Student: How does a small protein grip a site that combines an exposed strand edge, hydrophobic patches and many basic side chains? The target is a RusA family crossover junction endodeoxyribonuclease from Acidaminococcus: MIEFCVFGKPSGKARPRFRLSGHAYNEKKTKTYEQQVGVEFIQAGGKLMPKGIPVGVEVTAYFQVPKSYTKRRKALCRENLELPLKTPDGDNILKIVCDALNGLAWKDDTQVAEMTVRKRYSKAEAFVRVRIWEVKP

The starting minibinder is: SNDENEKVIMEWRGETYTFPANDPEAMQRFLDKVAKILAEEDDEKERRDTAVVLVLFYRFMHDRGQISKEEFERRMEEILN

The predicted pose of the binder on its target:
Amino acid sequence: MIEFCVFGKPSGKARPRFRLSGHAYNEKKTKTYEQQVGVEFIQAGGKLMPKGIPVGVEVTAYFQVPKSYTKRRKALCRENLELPLKTPDGDNILKIVCDALNGLAWKDDTQVAEMTVRKRYSKAEAFVRVRIWEVKP
Amino acid sequence: SNDENEKVIMEWRGETYTFPANDPEAMQRFLDKVAKILAEEDDEKERRDTAVVLVLFYRFMHDRGQISKEEFERRMEEILN
């Protein structure tokens, strides 16, 4: 099993940085996030699952608790007694992560036999946690 | 969108490398040098950073149809074991 986290800001000076100039702004943002997912996977020591190996993937999106909430509501969010009911949608989060990992974590997306996505509040900053494993019947 | 002016910019090891986005041969010449660095690197952190460079370029080149699916898969196998 491999596990890694993707935070909302780019890495520091010590990491390779790949970017494009001249493209539409929205296109850059989408590709930048997918690129960051791939980087974190490689940096965590992620390996390519061989063809024919069934793969499980779990994605948990941890949302920032809004600063405008009351102390009581913030506590409920941090204890996951209140869950985030806002965009992005869970299926969109899962799709972006899987698109980023296709060809890196597995050769073919048909290998992904189990998928789970969760939306939660973070105790601190927003991030996405990804877990990838071999599904053993 | 103006593909003629589009550039790929890589910042790695304190250097900046710039390529026309429509010049896969220039990118591949760079990647051949990076692959040699990866083969000779013993430090795990540096190996992962070097592997990141290769993966990001080949992913981009494949997304743009500059290399085939089969070539992309072969490269990922070599880099990611």

Tutor: It has to satisfy backbone hydrogen bonds, shape and charge together. Its first strand pairs with target residues 17 to 21, its second helix covers target Pro16, Phe18, Val39 and Ile42, and its third reaches target Leu104. All structures and outcomes here are computed, not measured. Each step is compared with the parent, the best design so far.

Student: What does Leu56→Ala do in the binder's second helix?

Tutor: It is predicted to be deleterious. Leucine spans target Phe18, Gln35 and Val39, while alanine reaches only Phe18, probably leaving a hydrophobic gap.

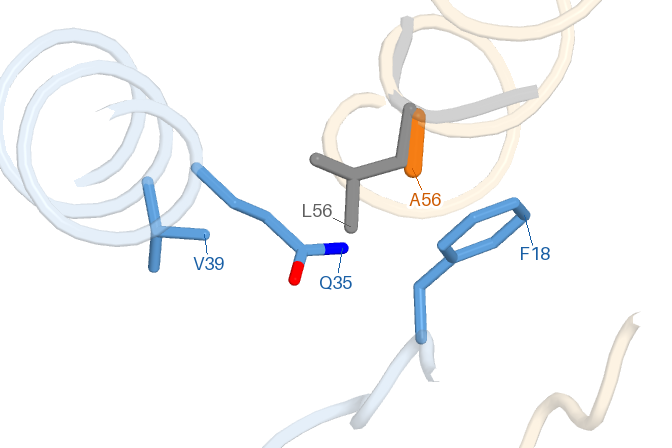
Leu56→Ala beside target Phe18, Gln35 and Val39, with the old side chain gray, the new one orange and the target's residues blue. These views use one predicted model apiece and draw its polar contacts as dashes; the discussion ignores those that don't recur across predictions.

Student: And Val55→Leu/Leu56→Phe/Arg64→Gln?

Tutor: That ranks far worse, with no reliable placement of the binder. In the parent, Val55 rests against target Ile42 and Leu104, and Arg64 hydrogen-bonds to target His23. Enlarging neighbours 55 and 56 may crowd the interface, but the three effects cannot be separated.

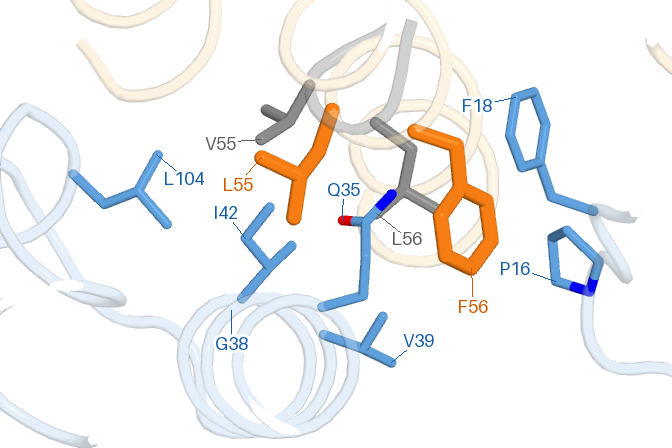
Val55→Leu and Leu56→Phe near target Phe18, Val39, Ile42 and Leu104.

Student: What about Phe72→Tyr, in the third helix?

Tutor: It comes out behind in the prediction. Phenylalanine lies against target Gly103, whereas tyrosine finds no lasting contact, and the binder's hydrogen bonds to target His23 disappear. The added hydroxyl may be awkward to accommodate so near the target's backbone.

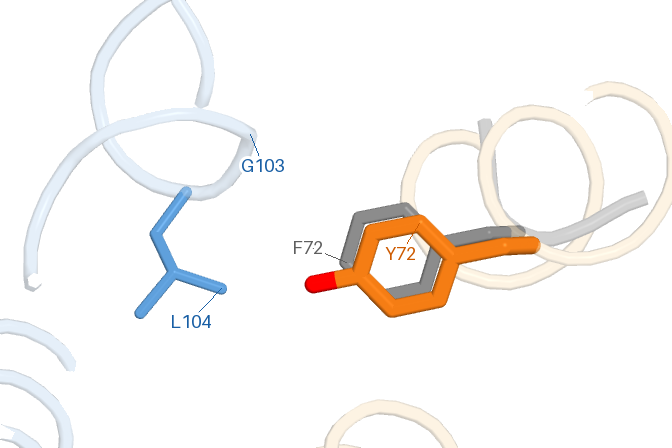
Phe72→Tyr beside target Gly103 and Leu104.

Student: How does Met10→Pro/Arg48→Gln/Glu77→Ala fare?

Tutor: It is predicted to bind far worse, and its position is uncertain. The parent's Met10 touches target Pro16, Arg17 and Phe18, its Arg48 hydrogen-bonds to the backbone of target Gln43, and its Glu77 pairs with target Lys107. Proline lacks a backbone NH and tends to disrupt strands, making it a suspect, though not an isolated cause.

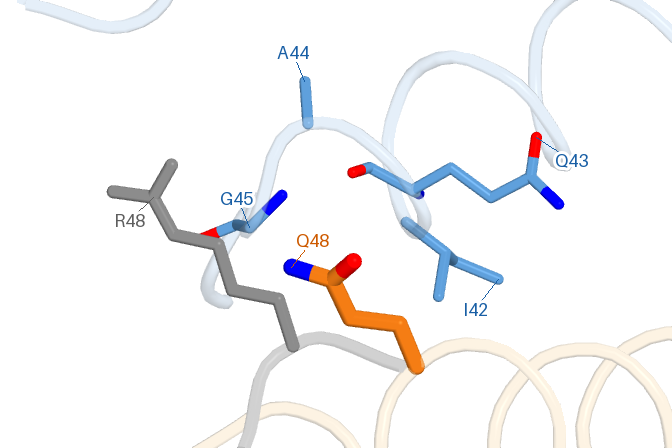
Arg48→Gln near target Ile42, Gln43, Ala44 and Gly45.

Student: Suppose the only substitution is Val55→Ile?

Tutor: The prediction ranks it worse and offers no trustworthy arrangement. Valine fits against target Ile42 and Leu104. Since the variant with leucine here also fell behind, space may be tight.

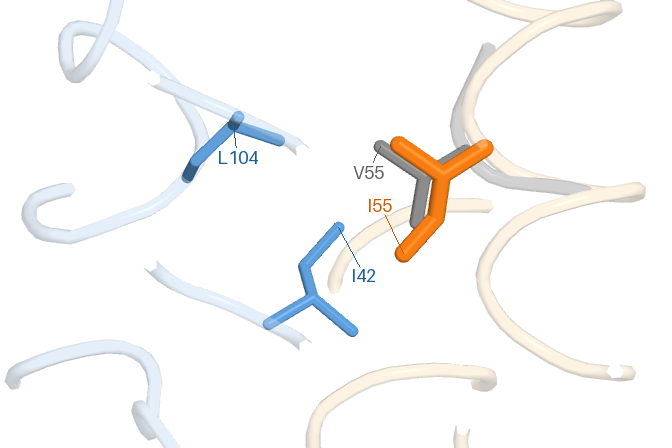
Val55→Ile beside target Ile42 and Leu104.

Student: What happens with Lys7→Glu/Arg48→Tyr/Phe60→Ala?

Tutor: This set is predicted to be strongly harmful, leaving the binding mode unresolved. Lys7 pairs with target Ser21 through its backbone, which glutamate could also do. But tyrosine cannot readily copy arginine's bond to target Gln43, and alanine lacks the ring that covers target Phe18 and Leu20. Either loss might matter.

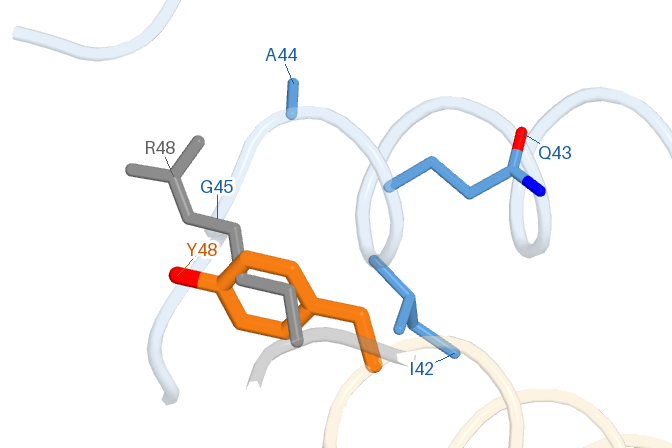
Arg48→Tyr near target Ile42, Gln43, Ala44 and Gly45.

Student: And Glu6→Asp/Leu56→Met/Leu80→Ile?

Tutor: Together they rank worse. In the binder's opening loop, Asp6 bonds to the backbone of target His23 and Ala24, where glutamate bonded to His23. Ile80 adds target Lys47 and Leu48 to its Leu104 contact. However, Met56 misses target Gln35, and binder Met10 and Arg64 lose target Pro16 and His23, respectively. Gains at the edges apparently do not offset the losses.

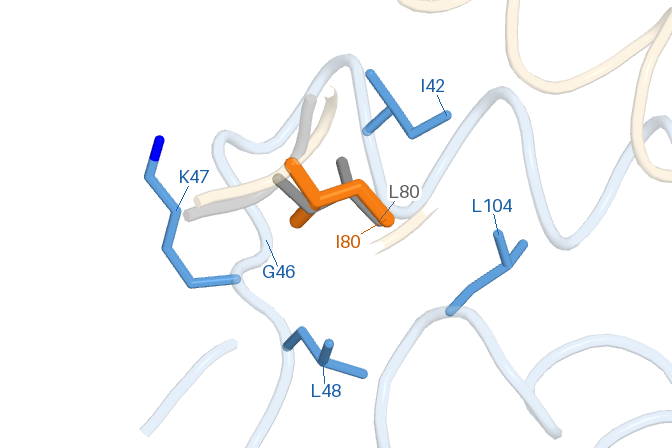
Leu80→Ile among target Ile42, Lys47, Leu48 and Leu104.

Student: What of Val8→Ala/Glu11→Asp/Ala51→Lys?

Tutor: It comes out far ahead in the prediction and becomes the parent. On the strand, Ala8 keeps target Phe18 but gives up Leu20. Asp11 retains glutamate's backbone pairing with target Arg17 and salt bridge with Arg19. Lys51, like alanine, only grazes target Ile42, and binder Glu6 and Arg64 lose their bonds to target His23. These contacts do not explain the gain, and no single substitution can claim it.

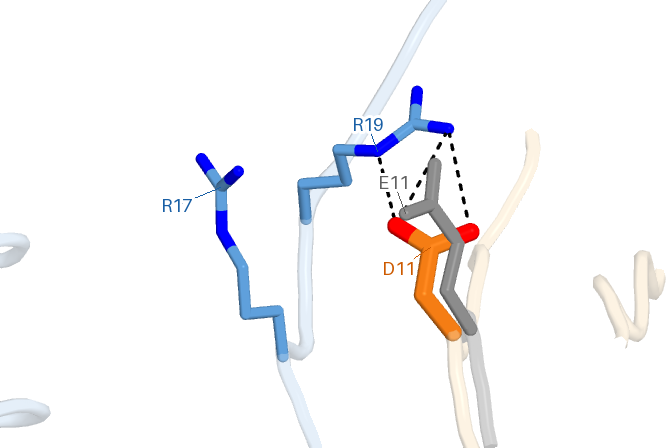
Glu11→Asp beside target Arg17 and Arg19.

Student: From that parent, what does Glu6→Trp/Lys7→Gln/Met76→Gln do?

Tutor: It is predicted to be highly deleterious, with no dependable docking. Glu6 only skims target Leu20 and Ser21, Lys7 pairs with Ser21, and Met76 brushes target Leu48 and Gly103. A bulky ring by the strand or a polar group in the third helix could be responsible, but the contacts do not settle it.

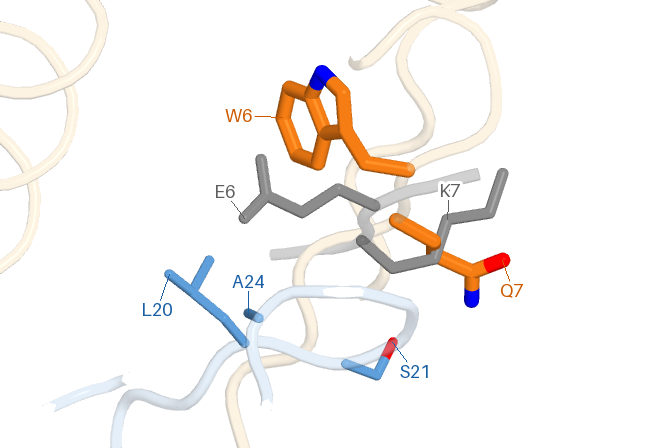
Glu6→Trp and Lys7→Gln, laid onto the parent's pose, near target Leu20, Ser21 and Ala24.

Student: How about Lys7→Leu/Arg59→Gly/Glu73→Ser?

Tutor: This ranks far worse. Arg59 hydrogen-bonds to the backbone of target Asp99 and Ala100 and leans on Leu104. Glycine does none of that and can destabilize a helix. The binder shifts, and its residues 7 and 9 lose their strand pairing, while Ser73 remains as marginal as glutamate. Losing the arginine anchor is a plausible contributor.

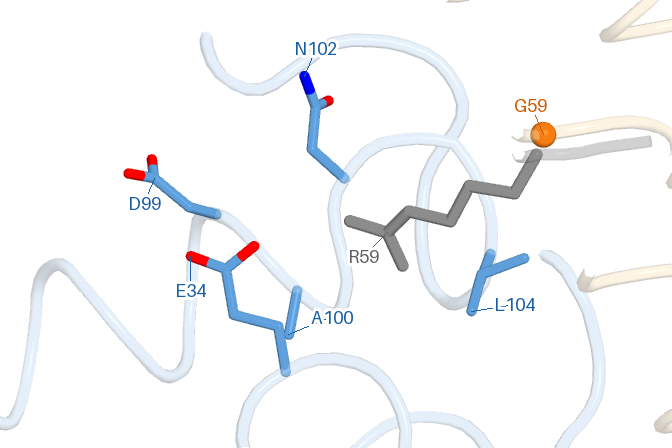
Arg59→Gly near target Asp99, Ala100, Asn102 and Leu104.

Student: What about Phe57→Asp alone?

Tutor: Predicted binding is far worse, and no convincing complex emerges. Phe57, on the second helix, meets target Phe18. Aspartate replaces that aromatic contact with a charge that is probably costly to bury, and it may also disturb the binder's core.

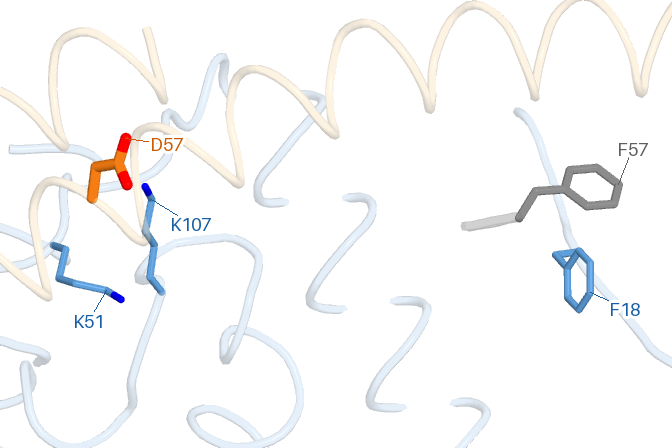
Phe57→Asp, laid onto the parent's pose, with target Phe18, Lys51 and Lys107 drawn.

Student: And Leu56→Val?

Tutor: It falls behind in the prediction. Valine keeps target Phe18 and Gln35 but misses Val39, as alanine did. Leucine's reach seems useful, although length alone is no guarantee, since the sets containing methionine or phenylalanine here also ranked lower.

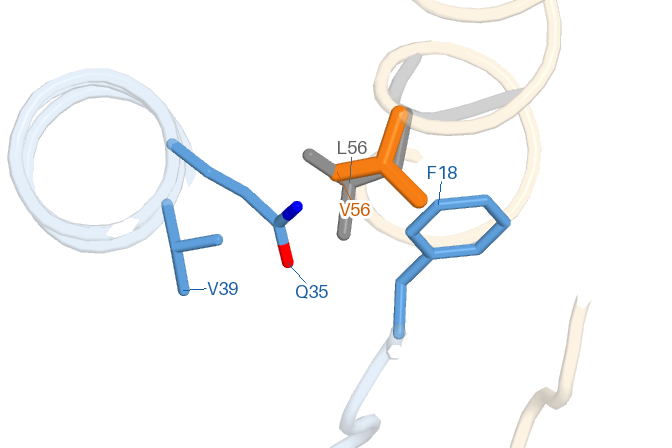
Leu56→Val beside target Phe18, Gln35 and Val39.

Student: What comes of Asp3→Ser/Ile9→Met/Val52→Met?

Tutor: The trio is predicted to be very harmful. Ser3, in the opening loop, loses aspartate's hydrogen bond to target His23. Met9 keeps its pairing with target Arg19 and adds Ser21, while Met52 adds target Gln43 to valine's Pro16, Val39 and Ile42. Touching more residues need not mean fitting better, though the cause remains unassigned.

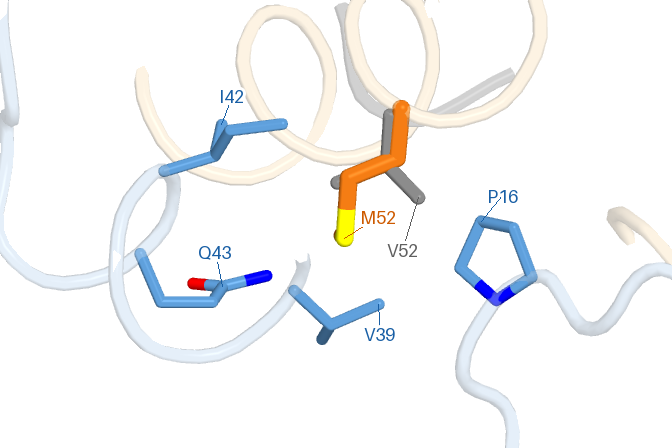
Val52→Met among target Pro16, Val39, Ile42 and Gln43.

Student: What does Val52→Ala give?

Tutor: It is predicted to be beneficial and is carried forward. Of valine's partners, alanine keeps only target Ile42. Binder Leu80 gains a backbone hydrogen bond to target Lys47, although binder Lys51 also approaches that like charge. A smaller side chain may let the helices settle more comfortably.

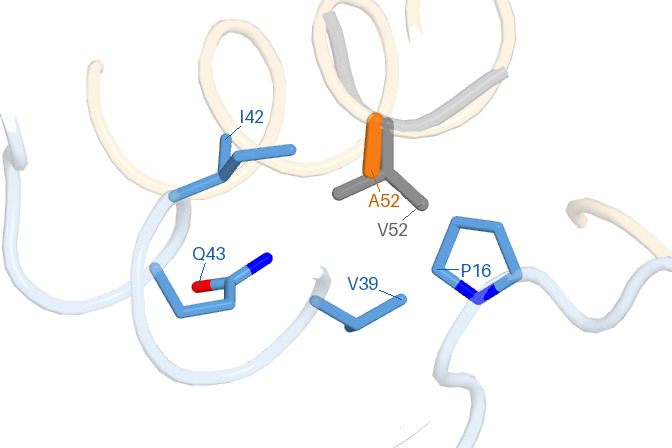
Val52→Ala among target Pro16, Val39, Ile42 and Gln43.

Student: And Met76→Leu, in the third helix?

Tutor: That ranks worse. Leucine presses against target Leu48 and Leu104, where methionine made only glancing contacts. Meanwhile binder Val55 loses target Leu104, and binder Arg59 no longer lies against target Ala100. The branched side chain may gain its contacts at the second helix's expense.

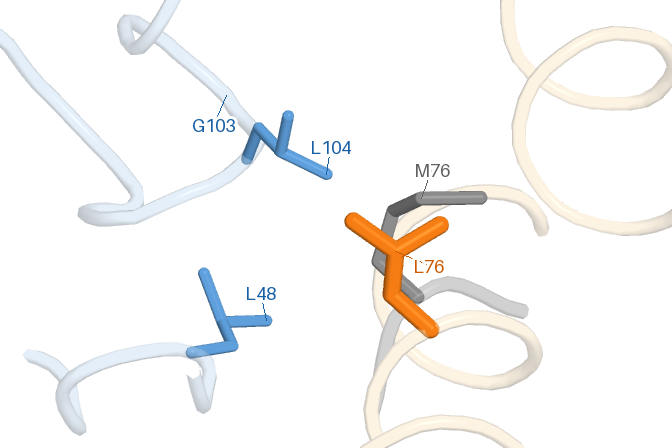
Met76→Leu near target Leu48, Gly103 and Leu104.

Student: How does Ala8→Leu/Asp11→Met/Phe60→Ile turn out?

Tutor: It comes out far behind in the prediction. Leu8 trades target Phe18 for Leu20, and Ile60 keeps Phe18 but loses Leu20. Met11 preserves backbone pairing with target Arg17 but cannot form the salt bridge to Arg19. Binder Met10 also loses target Pro16 and Arg17, so the damage may be spread along the strand.

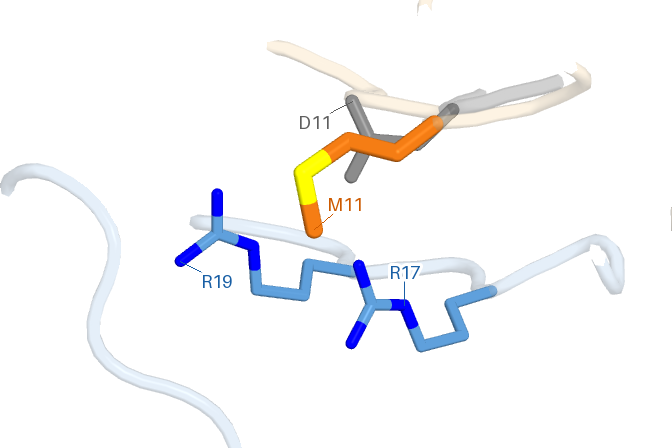
Asp11→Met beside target Arg17 and Arg19.

Student: What about Lys45→Glu, in the second helix?

Tutor: It is predicted to bind better and joins the parent. Lysine hardly reaches target Gln43. Glutamate forms a salt bridge with target Arg15 and a backbone hydrogen bond to Gln43. Binder Glu46 and Asp49 also gain salt bridges, to target Lys13 and Arg15 respectively. Reversing the charge probably lets this whole acidic stretch engage the basic loop.

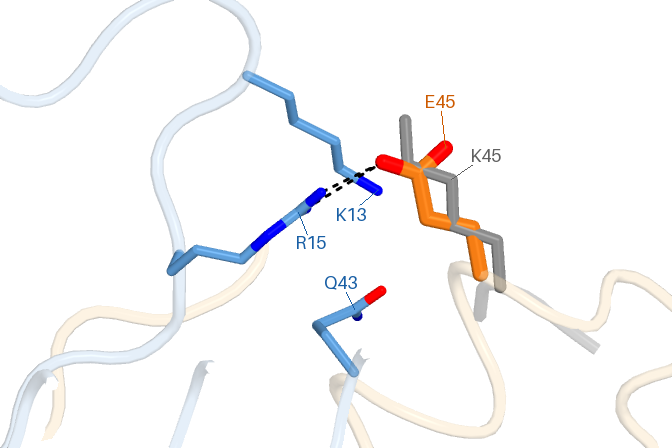
Lys45→Glu near target Lys13, Arg15 and Gln43.

Student: And Ala52→Gln?

Tutor: The prediction ranks it far worse. In this parent, alanine touches target Val39 and Ile42. Glutamine adds Pro16, but puts a polar amide among hydrophobic groups, and binder Glu45 loses its bond to target Gln43. Alongside the valine and methionine variants, this suggests that position 52 prefers little bulk.

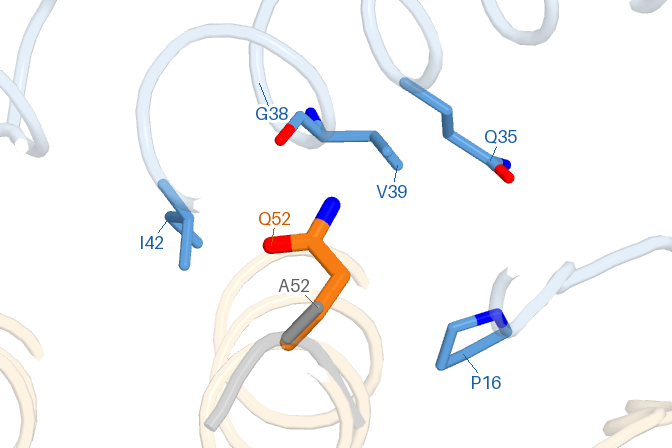
Ala52→Gln among target Pro16, Gln35, Val39 and Ile42.

Student: What does Asp11→Glu do?

Tutor: It is predicted to be neutral, so aspartate stays. Both acids pair with the backbone of target Arg17 and form salt bridges with Arg17 and Arg19. Length seems unimportant here, which hints that the earlier large gain owed more to binder position 8 or 51, though the background has since changed.

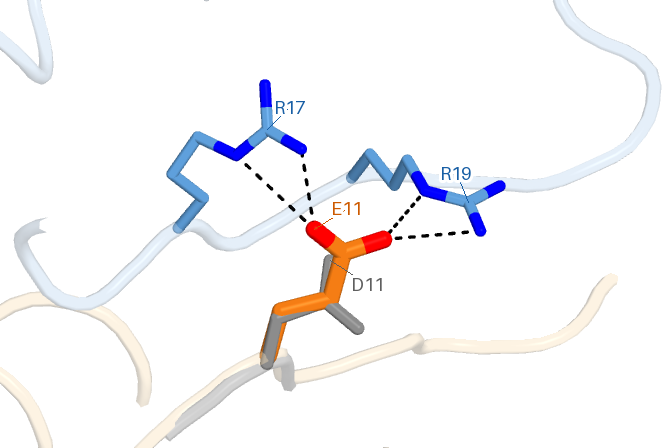
Asp11→Glu beside target Arg17 and Arg19.

Student: Which design is best overall?

Tutor: The one carrying Val8→Ala/Glu11→Asp/Lys45→Glu/Ala51→Lys/Val52→Ala. It ranks far better than the start and has a confidently predicted interface. Its sequence is: SNDENEKAIMDWRGETYTFPANDPEAMQRFLDKVAKILAEEDDEEERRDTKAVLVLFYRFMHDRGQISKEEFERRMEEILN

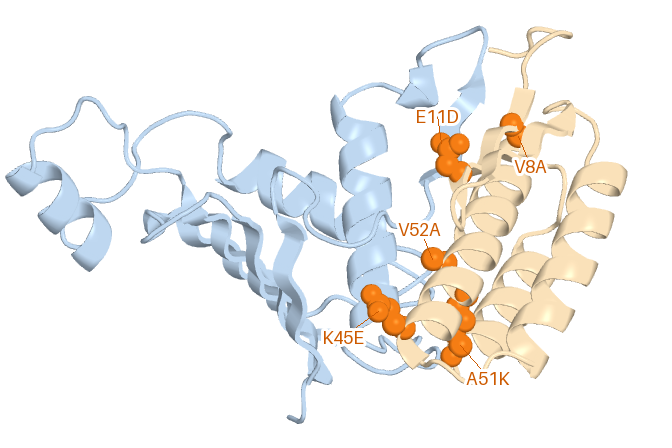
The whole final complex, with the target pale blue, the binder pale orange and side chains that differ from the start as orange spheres.

Student: So what does this target want from a binder?

Tutor: The predictions favor a strand that pairs through binder positions 7, 9 and 11, with either acid at 11 facing target Arg17 and Arg19. They also favor acids at binder positions 45, 46 and 49, opposite target Lys13 and Arg15.

In the hydrophobic centre, they favor alanine at binder position 52, valine at 55, leucine at 56 and phenylalanine at 57, with Phe72 and Met76 on the third helix. Binder Arg48 and Arg59 bond to the target's backbone, and Met10 and Phe60 cover target Phe18. These look worth keeping, as do Ala8 and Lys51, though all were changed only in combinations.

The predictions argue against extra bulk at 52 or 55, a shorter side chain at 56, an acid at 57, a hydroxyl at 72, and peripheral contacts that loosen the centre.